# An antibody Fv against ferrous iron transport protein A

The target was ferrous iron transport protein A from Micrococcales: MKDLSRVASRLGKRRVPVAARVPRTLDSVAIGEAGVTVSGFRADVAPEIGRRLGDLGFVVGAPVTVVRRAPFSGPVIVDIAGYEIALRVGEARRIVVSEAR

The starting Fv, numbered sequentially along each chain (H: heavy, L: light, target residues unprefixed), was: VH: QVQLVQSGAEVKKPGASVKVSCKVSGYSITDVAIHWVRQAPGKGLEWMGGFLAKIKLKIYAQKFQGRVTMTEDTSTDTAYMELSSLRSEDTAVYYCATRERKRRGANAFDPWGQGTLVTVSS VL: QSVVTQPPSVSAAPGQKVTISCSGSSSISDFFRVSWYQQLPGTAPKLLIYDNSKRPSGIPDRFSGSKSGTSATLGITGLQTGDEADYYCGTTDYDNNENVFGGGTKLTVL

In silico complex, binder last:
């Protein structure tokens, strides 16, 4: 399931990796990292789970910041559009993010 | 210099509903999250819920689920809290409060409205 | 509430120092973050401290906050009669995604 996600460039550091890039998910965002927005959910997320995450504020374009992490793959605290909530790591893995422009 | 100005005191009978308003000035209401906190006479502060207009998110405290409705009118920058099926225990001062936008990641309320006394008496 | 506990009252003389505690019951100490509020009689609460120890603009440095594990402390030095008020800590109950306040502490300056 791995495909190339970028075109190789002959003029710089923008060479495309051999392995396909997977979408970035919220569980991989660094504490305090700026410029992160929700871009959707993973394709395998059930519709009722996606609706519940949307009800918590995880909608396309919402700005998100990771505030704290518990150790040992414990829950994370995120600021979603100015409101703090806790997510389990499994929940965070379902949320696709991108860099804000 | 955001300010929150609330509607005036209300007297209600048990079983009625009350709707308290909170006008935001100095910011657009879409730039803040409005929360509601009440305080019964001689008692402490009790969080009721919040409404984030930018993404239309409503979070209600479990205690008030089913009785509280929080709404906003972005054309007037006014937030509303409606509490139904009133009982004498709902007699309290109701505050709106917000998180200042520069303090992302902090669970703190600043500023607060002046409070609205709601008295429920038979 | 059940998540945080405050003493019901404290007292001290003008010019003295007082501390007010806010004890949490969470097992994840890194998630325990506290705000402190002053409520003068007949007025709305006013934010004194956020994020355990940070002061918003306009709050004098004789108000301080600290945290150790799941216990937070508000410190007030150089007590003035105008400091007589109720003081609340606030935090987030992340198990229920609710904001919660301590029961409040009445400070008497005598």
């Amino acid at each position: 399931m791995k495909d190339l996600s970028r075109v190789a460039s002959r003029l710089g550091k923008r060479r495309v990796p051999v392995a396909a890039r997977v979408p970035r998910t919220l569980d991989s965002v660094a504490i305090g990292e700026a410029g992160v927005t929700v871009s959707g959910f993973r394709a395998d997320v059930a519709p009722e789970i996606g609706r519940r995450l949307g009800d918590l504020g995880f909608v396309v374009g919402a700005p998100v910041t990771v505030v704290r992490r518990a150790p040992f793959s414990g829950p994370v605290i995120v600021d979603i559009a100015g409101y703090e909530i806790a997510l389990r790591v499994g929940e965070a893995r379902r949320i696709v993010v991108s860099e804000a422009r | 210099q955001v300010q929150l100005v609330q509607s005036g005191a209300e007297v209600k009978k048990p079983g009625a509903s009350v709707k308290v308003s909170c006008k935001v000035s100095g910011y657009s209401i879409t730039d803040v999250a409005i929360h509601w906190v009440r305080q019964a006479p001689g008692k402490g502060l009790e969080w009721m819920g919040g409404f984030l207009a930018k993404i239309k998110l409503k979070i209600y405290a479990q205690k008030f689920q089913g009785r509280v409705t929080m709404t906003e009118d972005t054309s007037t920058d006014t937030a509303y809290m409606e509490l139904s099926s009133l009982r004498s225990e709902d007699t309290a001062v109701y505050y709106c409060a917000t998180r200042e936008r520069k303090r992302r990641g902090a669970n703190a309320f600043d500023p607060w409205g002046q409070g609205t006394l709601v008295t429920v008496s038979s | 509430q059940s998540v945080v506990t405050q003493p019901p009252s404290v007292s001290a003389a003008p010019g003295q120092k007082v501390t007010i505690s806010c004890s949490g019951s969470s097992s994840i100490s890194d998630f325990f973050r506290v705000s402190w509020y002053q409520q003068l009689p007949g007025t709305a609460p006013k934010l004194l401290i956020y994020d355990n120890s940070k002061r918003p603009s306009g709050i004098p440095d004789r108000f301080s906050g600290s945290k150790s594990g799941t216990s937070a402390t508000l410190g007030i030095t150089g007590l003035q009669t105008g400091d007589e008020a109720d003081y609340y800590c606030g935090t987030t109950d992340y198990d229920n995604n609710e904001n919660v306040f301590g029961g409040g502490t009445k400070l008497t300056v005598l």

All structures and binding effects described here were computed, and none was measured.

## CDR-H2 and the V59/A81 patch

The first mutant combined H:I55Y with L:Y94N. H:I55 had packed against V59 and A81, while L:Y94 lay against I77, E84 and A86 and hydrogen-bonded to E84. Predicted binding was weaker, and the complex could not be placed reliably. Either a crowded hydrophobic patch or the missing light-chain ring could have been responsible.

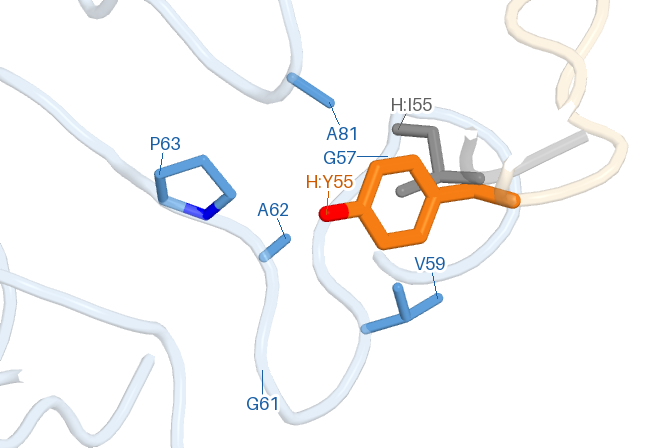
H:I55Y near V59, A62 and A81, with the old side chain gray, the new one orange and target residues blue. Each close-up shows one of several predicted models, with close polar atoms joined by dashes; the text goes by what most predictions agree on, which may be fewer bonds.

Back on the starting design, H:I55T was paired with H:G105F, replacing a glycine that grazed V67, D79 and E84. The pair was computed to be unfavorable and gave no dependable pose. Threonine offered less nonpolar surface and phenylalanine may have strained the loop, but their effects could not be separated.

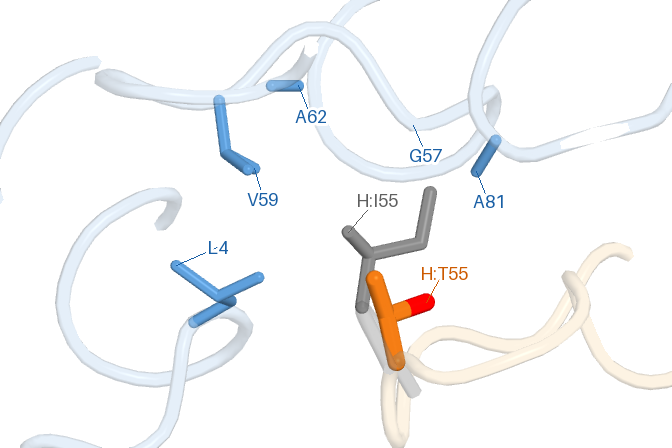
H:I55T near G57, V59, A62 and A81.

H:I55N changed only the residue resting on V59 and A81. Predicted binding was reduced, again without a well-defined pose. Asparagine is close to isoleucine in size but polar, which suggested that this patch needed hydrophobic cover.

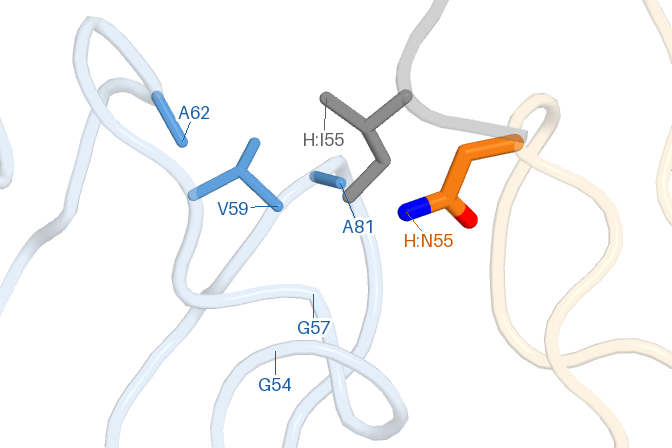
H:I55N near G57, V59 and A81.

Next came H:L57K with H:A106G. The leucine had packed on L56 and G57, and the alanine's backbone had hydrogen-bonded to E84. This mutant came out ahead in the prediction and became the template. The lysine only brushed G54, D55, G57 and V59. The glycine kept the E84 bond, and H:N107 now met Y83 and bonded to the E84 backbone, although the H:R104–T65 hydrogen bond and L:R33–E84 salt bridge disappeared. A positive charge near D55, a more pliable CDR-H3, or both may have helped.

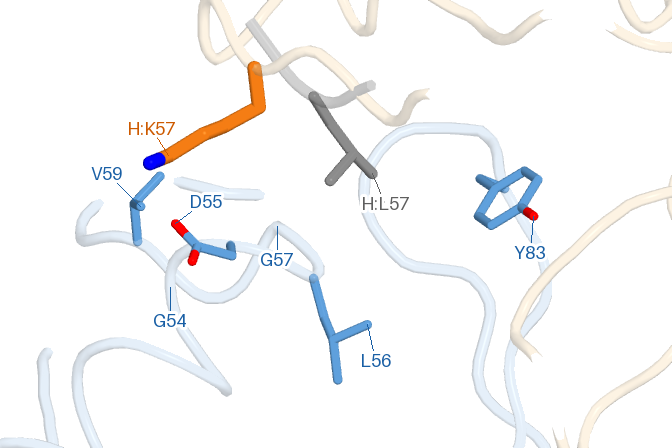
H:L57K near D55, L56, G57 and V59.

## Around the A81–G82 turn

H:A33N altered a CDR-H1 residue with no persistent target contact. It was predicted to strengthen binding and was carried forward. The asparagine hydrogen-bonded to the backbone of A81 and G82, and H:W47 picked up Y83. The amide apparently reached main-chain groups that a methyl could not satisfy.

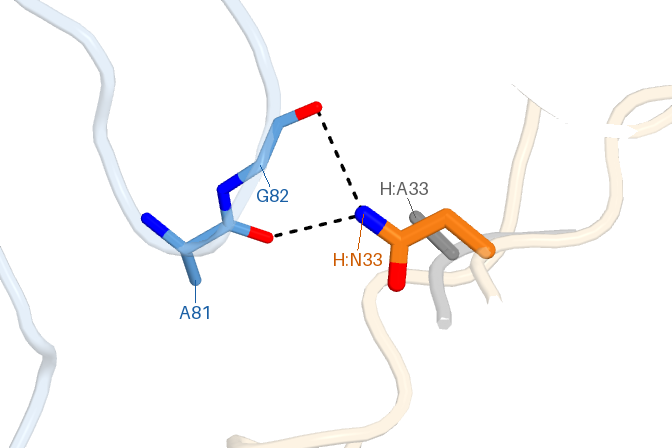
H:A33N beside A81 and G82.

H:R99K shortened an arginine that formed salt bridges with D79 and E84, packed on G82 and bonded to its backbone. Predicted binding was weaker. Lysine merely skimmed G82, Y83 and E84, while H:N33 lost its G82 bond and H:N107 lost Y83 and E84. Charge alone seemed insufficient without the reach and branching of the guanidinium group.

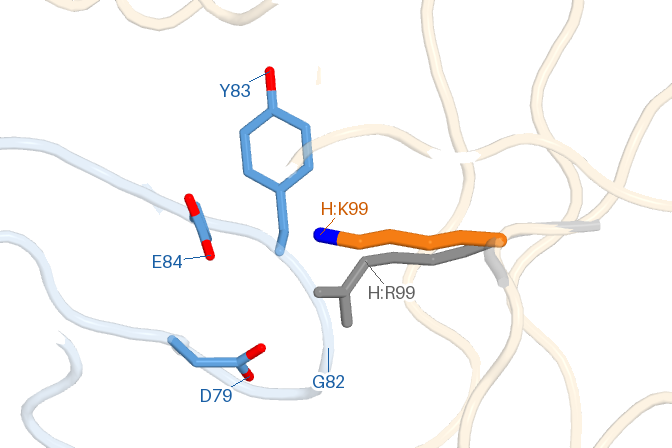
H:R99K near D79, G82, Y83 and E84.

H:A108D, at a CDR-H3 position with no steady target contact, was computed to be favorable and joined the template. The aspartate made no lasting contact either. H:R101 settled against G82, while H:R99 stopped packing there and H:N33 lost its G82 bond. The contacts did not explain the gain, though an acid might have organized this very basic loop.

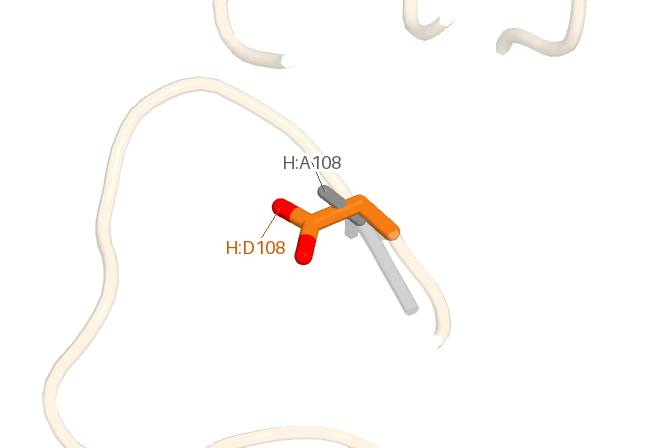
H:A108D, with no target residue close enough to draw.

H:N33S replaced the amide still bonded to the A81 backbone. Predicted binding was sharply reduced. Serine scarcely reached A81, and H:R101 left G82. Like the original alanine, it was probably too short to make the bond.

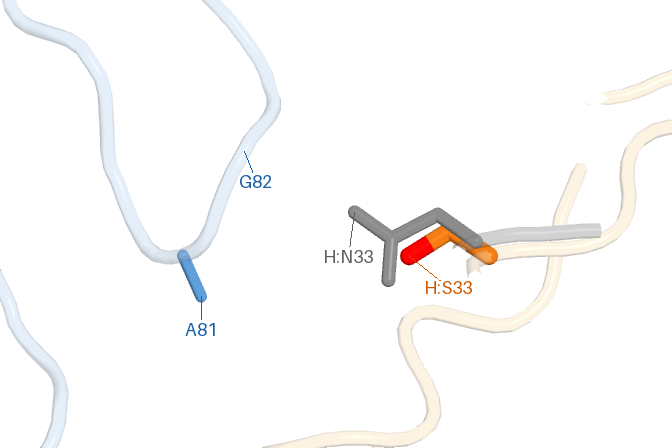
H:N33S beside A81 and G82.

## CDR-H2 and CDR-H3 along the V59 patch and the D79–E84 stretch

H:I55W was tested with H:G105Q. By now the isoleucine covered G57, V59, A62 and A81, and the glycine's backbone bonded to E84. The mutant fell far behind in the prediction and had no reliable pose. Both mutations added bulk where the fit may have been close, and neither could be blamed alone.

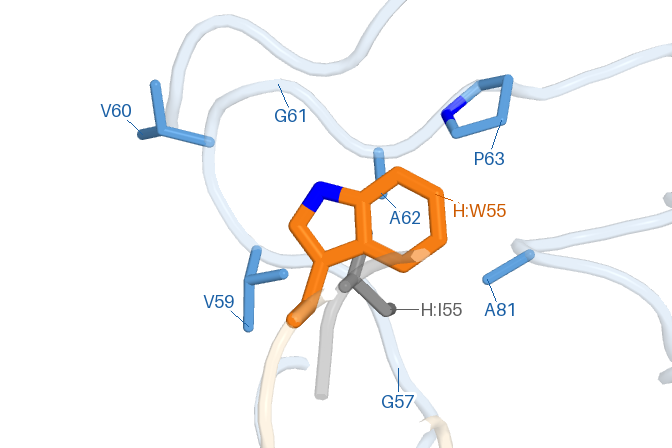
H:I55W near G57, V59, A62 and A81.

The next mutant carried H:R101S, H:R104P and L:E98I. H:R101 had packed on G82, H:R104 had lain against D79 in a salt bridge, and L:E98 had grazed Y83. Together the mutations were predicted to weaken binding. Serine and proline made no steady contacts, and isoleucine still only grazed Y83. L:R33 regained E84, but H:R99 lost its bonds to D79 and G82. Leaving D79 and G82 poorly engaged was a plausible cause.

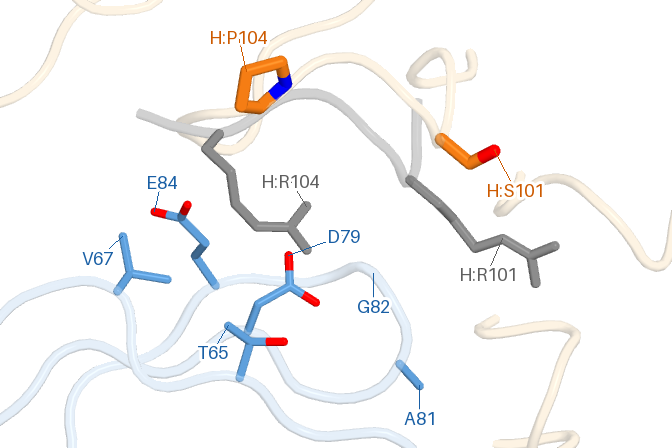
H:R104P and H:R101S near T65, D79, G82 and E84.

H:R103S removed an arginine only lightly in touch with E84. It came out behind in the prediction. The serine held no contact, and although L:R33 paired with E84, the H:R99–D79, H:R101–G82 and H:G105–E84 interactions were lost. The arginine may have supported the loop's shape or its attraction to this acidic stretch.

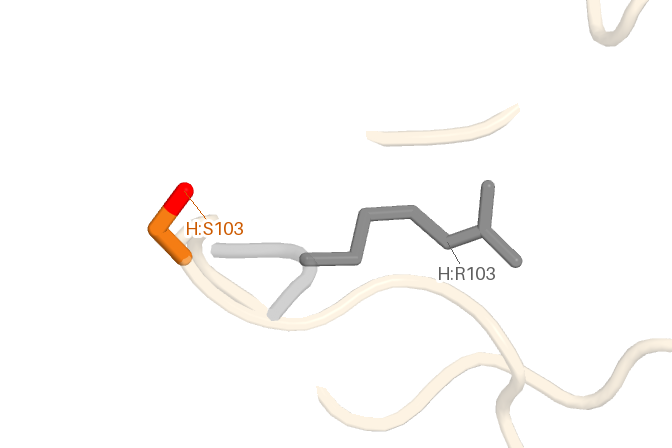
H:R103S, with the old binder laid onto the new pose and no target residue close enough to draw.

H:L52M exchanged the leucine packed on A81 and Y83. Predicted binding was much weaker. Methionine touched the same residues, and salt bridges appeared from L:R33 to E84 and L:D51 to R68, but H:R101, H:G105 and H:N107 lost contacts along G82–E84. Leucine's compact, branched shape may have seated the target in a way the more flexible chain could not.

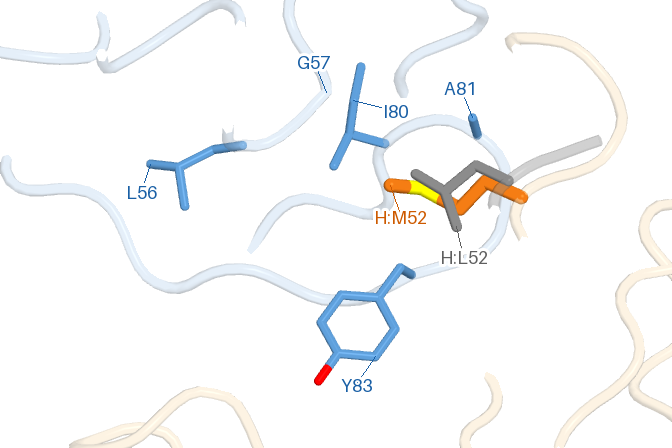
H:L52M near L56, I80, A81 and Y83.

H:G106K put a long side chain where the backbone bonded to E84. It was computed to be strongly unfavorable. Despite its complementary charge, lysine hardly met E84; H:N107 lost Y83 and E84, and H:R101 lost G82. Since alanine and glycine had both made the backbone bond, this position probably had room only for a small residue.

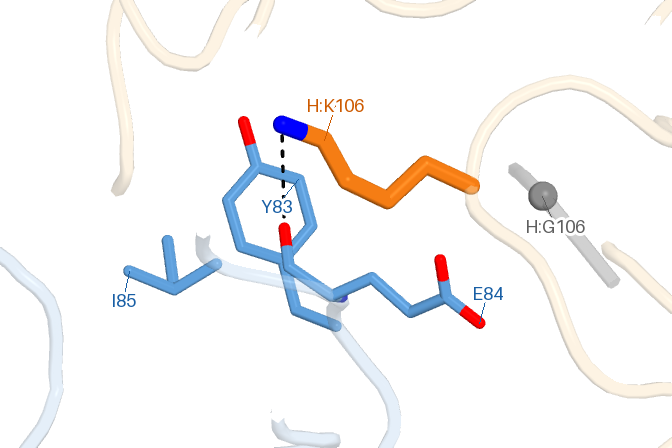
H:G106K near Y83, E84 and I85, with the old binder laid onto the new pose.

H:L52K returned to the leucine on A81 and Y83. Predicted binding was greatly reduced, and no trustworthy pose emerged. Lysine, unbranched like methionine, probably fitted poorly and also brought a charge into nonpolar surroundings.

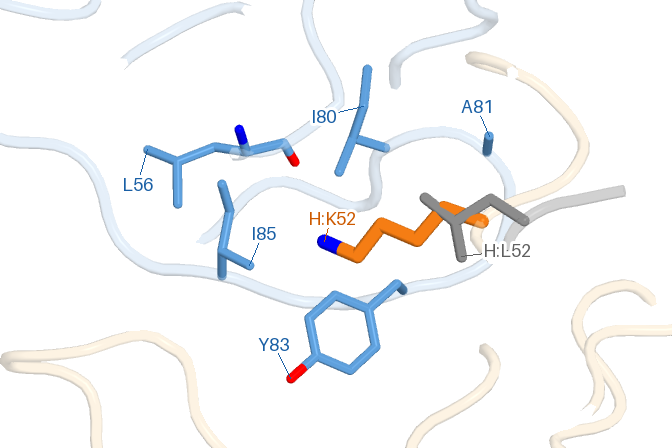
H:L52K laid onto the earlier design's pose, near L56, A81, Y83 and I85.

## CDR-H3 and the light-chain loops

H:R101F and H:R104G replaced the arginines on G82 and D79, while L:F31I replaced a ring spread over R68–A70 and P75–I77. Predicted binding was essentially unchanged, so the template stayed. H:F101 brushed A81 and G82, and the H:G104 backbone bonded to E84. L:I31 kept A70 and I77 and bonded to R68 through its backbone. L:D30 gained P71 and L:Y94 gained R68, whereas H:K54 left P63. Gains and losses may have cancelled, and neither arginine appeared indispensable in this combination.

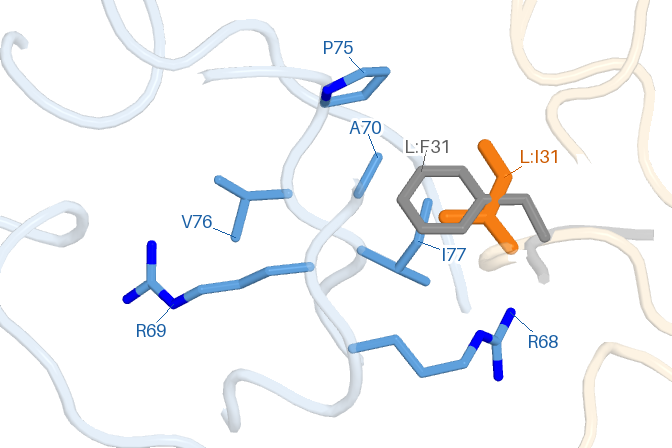
L:F31I near R68, A70, P75 and I77.

Another mutant combined H:K58A, H:R104V and L:N99I. H:K58 had no steady contact, H:R104 formed its salt bridge with D79, and L:N99 hydrogen-bonded to Y83. Predicted binding was improved, making this the template. Valine packed on T65 and D79, alanine grazed D55, and isoleucine held no contact. H:K57 settled on V59, H:I59 on L56, and the H:G105 backbone bonded to D79, while H:H35 lost Y83 and H:R99 lost D79 and G82. Closer packing may have outweighed the lost polar bonds, but no single mutation could take the credit.

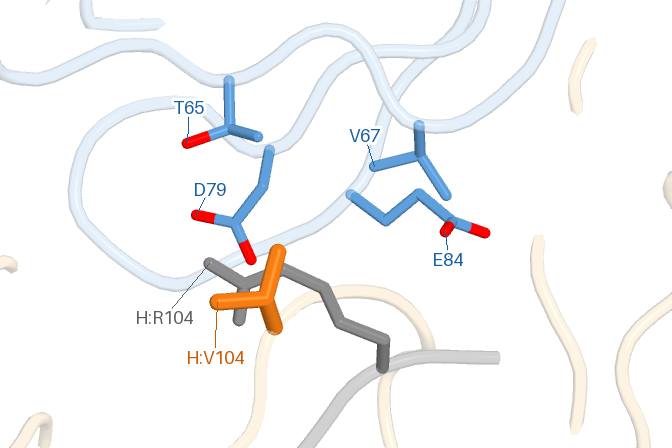
H:R104V near T65, V67, D79 and E84.

H:N107R was then combined with L:I28P and L:N97G. H:N107 had packed on E84 and bonded to its backbone, L:I28 had no regular contact, and L:N97 had packed on I85 and bonded to the A86 backbone. This mutant came out far behind in the prediction. Arginine found no steady partner, glycine only skimmed Y83–I85, and proline met A70. L:F31 and L:Y94 gained contacts, but H:K57 lost V59, and H:V104 and H:G105 lost D79. Removing both amides from the strand's backbone was a likely, though unisolated, cause.

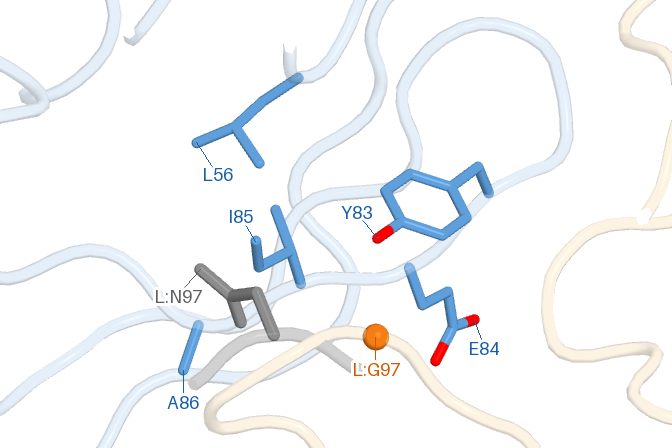
L:N97G near Y83, E84, I85 and A86.

## The whole interface

The best design carried H:A33N, H:L57K, H:K58A, H:R104V, H:A106G, H:A108D and L:N99I. Its predicted binding was much stronger than the starting Fv's, and its interface was modelled with confidence.

Its sequence was: VH: QVQLVQSGAEVKKPGASVKVSCKVSGYSITDVNIHWVRQAPGKGLEWMGGFLAKIKKAIYAQKFQGRVTMTEDTSTDTAYMELSSLRSEDTAVYYCATRERKRVGGNDFDPWGQGTLVTVSS VL: QSVVTQPPSVSAAPGQKVTISCSGSSSISDFFRVSWYQQLPGTAPKLLIYDNSKRPSGIPDRFSGSKSGTSATLGITGLQTGDEADYYCGTTDYDNNEIVFGGGTKLTVL

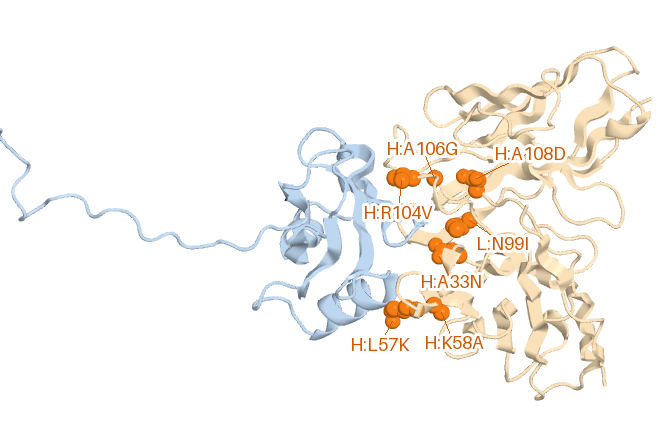
The final complex, with the target pale blue, the binder pale orange and side chains differing from the start as orange spheres.

The predictions favored branched hydrophobic residues around A81: leucine at H:52 against A81 and Y83, and isoleucine at H:55 over G57, V59, A62 and A81. They also favored hydrogen bonds to the target's exposed backbone, with asparagines at H:33, H:107 and L:97 reaching A81, E84 and A86. Only the first of these was tested alone.

Glycines at H:105 and H:106 offered their own backbones to D79 and E84. Alongside them, H:V104 covered T65 and D79, H:K57 lay on D55 and V59, and L:F31 and L:Y94 flanked I77, although their individual contributions remained unresolved. Away from close contact, aspartate was preferred to alanine at H:108, and arginine to serine at H:103.

The predictions argued against methionine or lysine at H:52, a polar residue at H:55, a short side chain at H:33, lysine for arginine at H:99, and bulk at H:106. Aromatics at H:55 and larger residues at H:105 also fared poorly, though only in combinations. Overall, close fit and backbone hydrogen bonding appeared to count for more than adding salt bridges.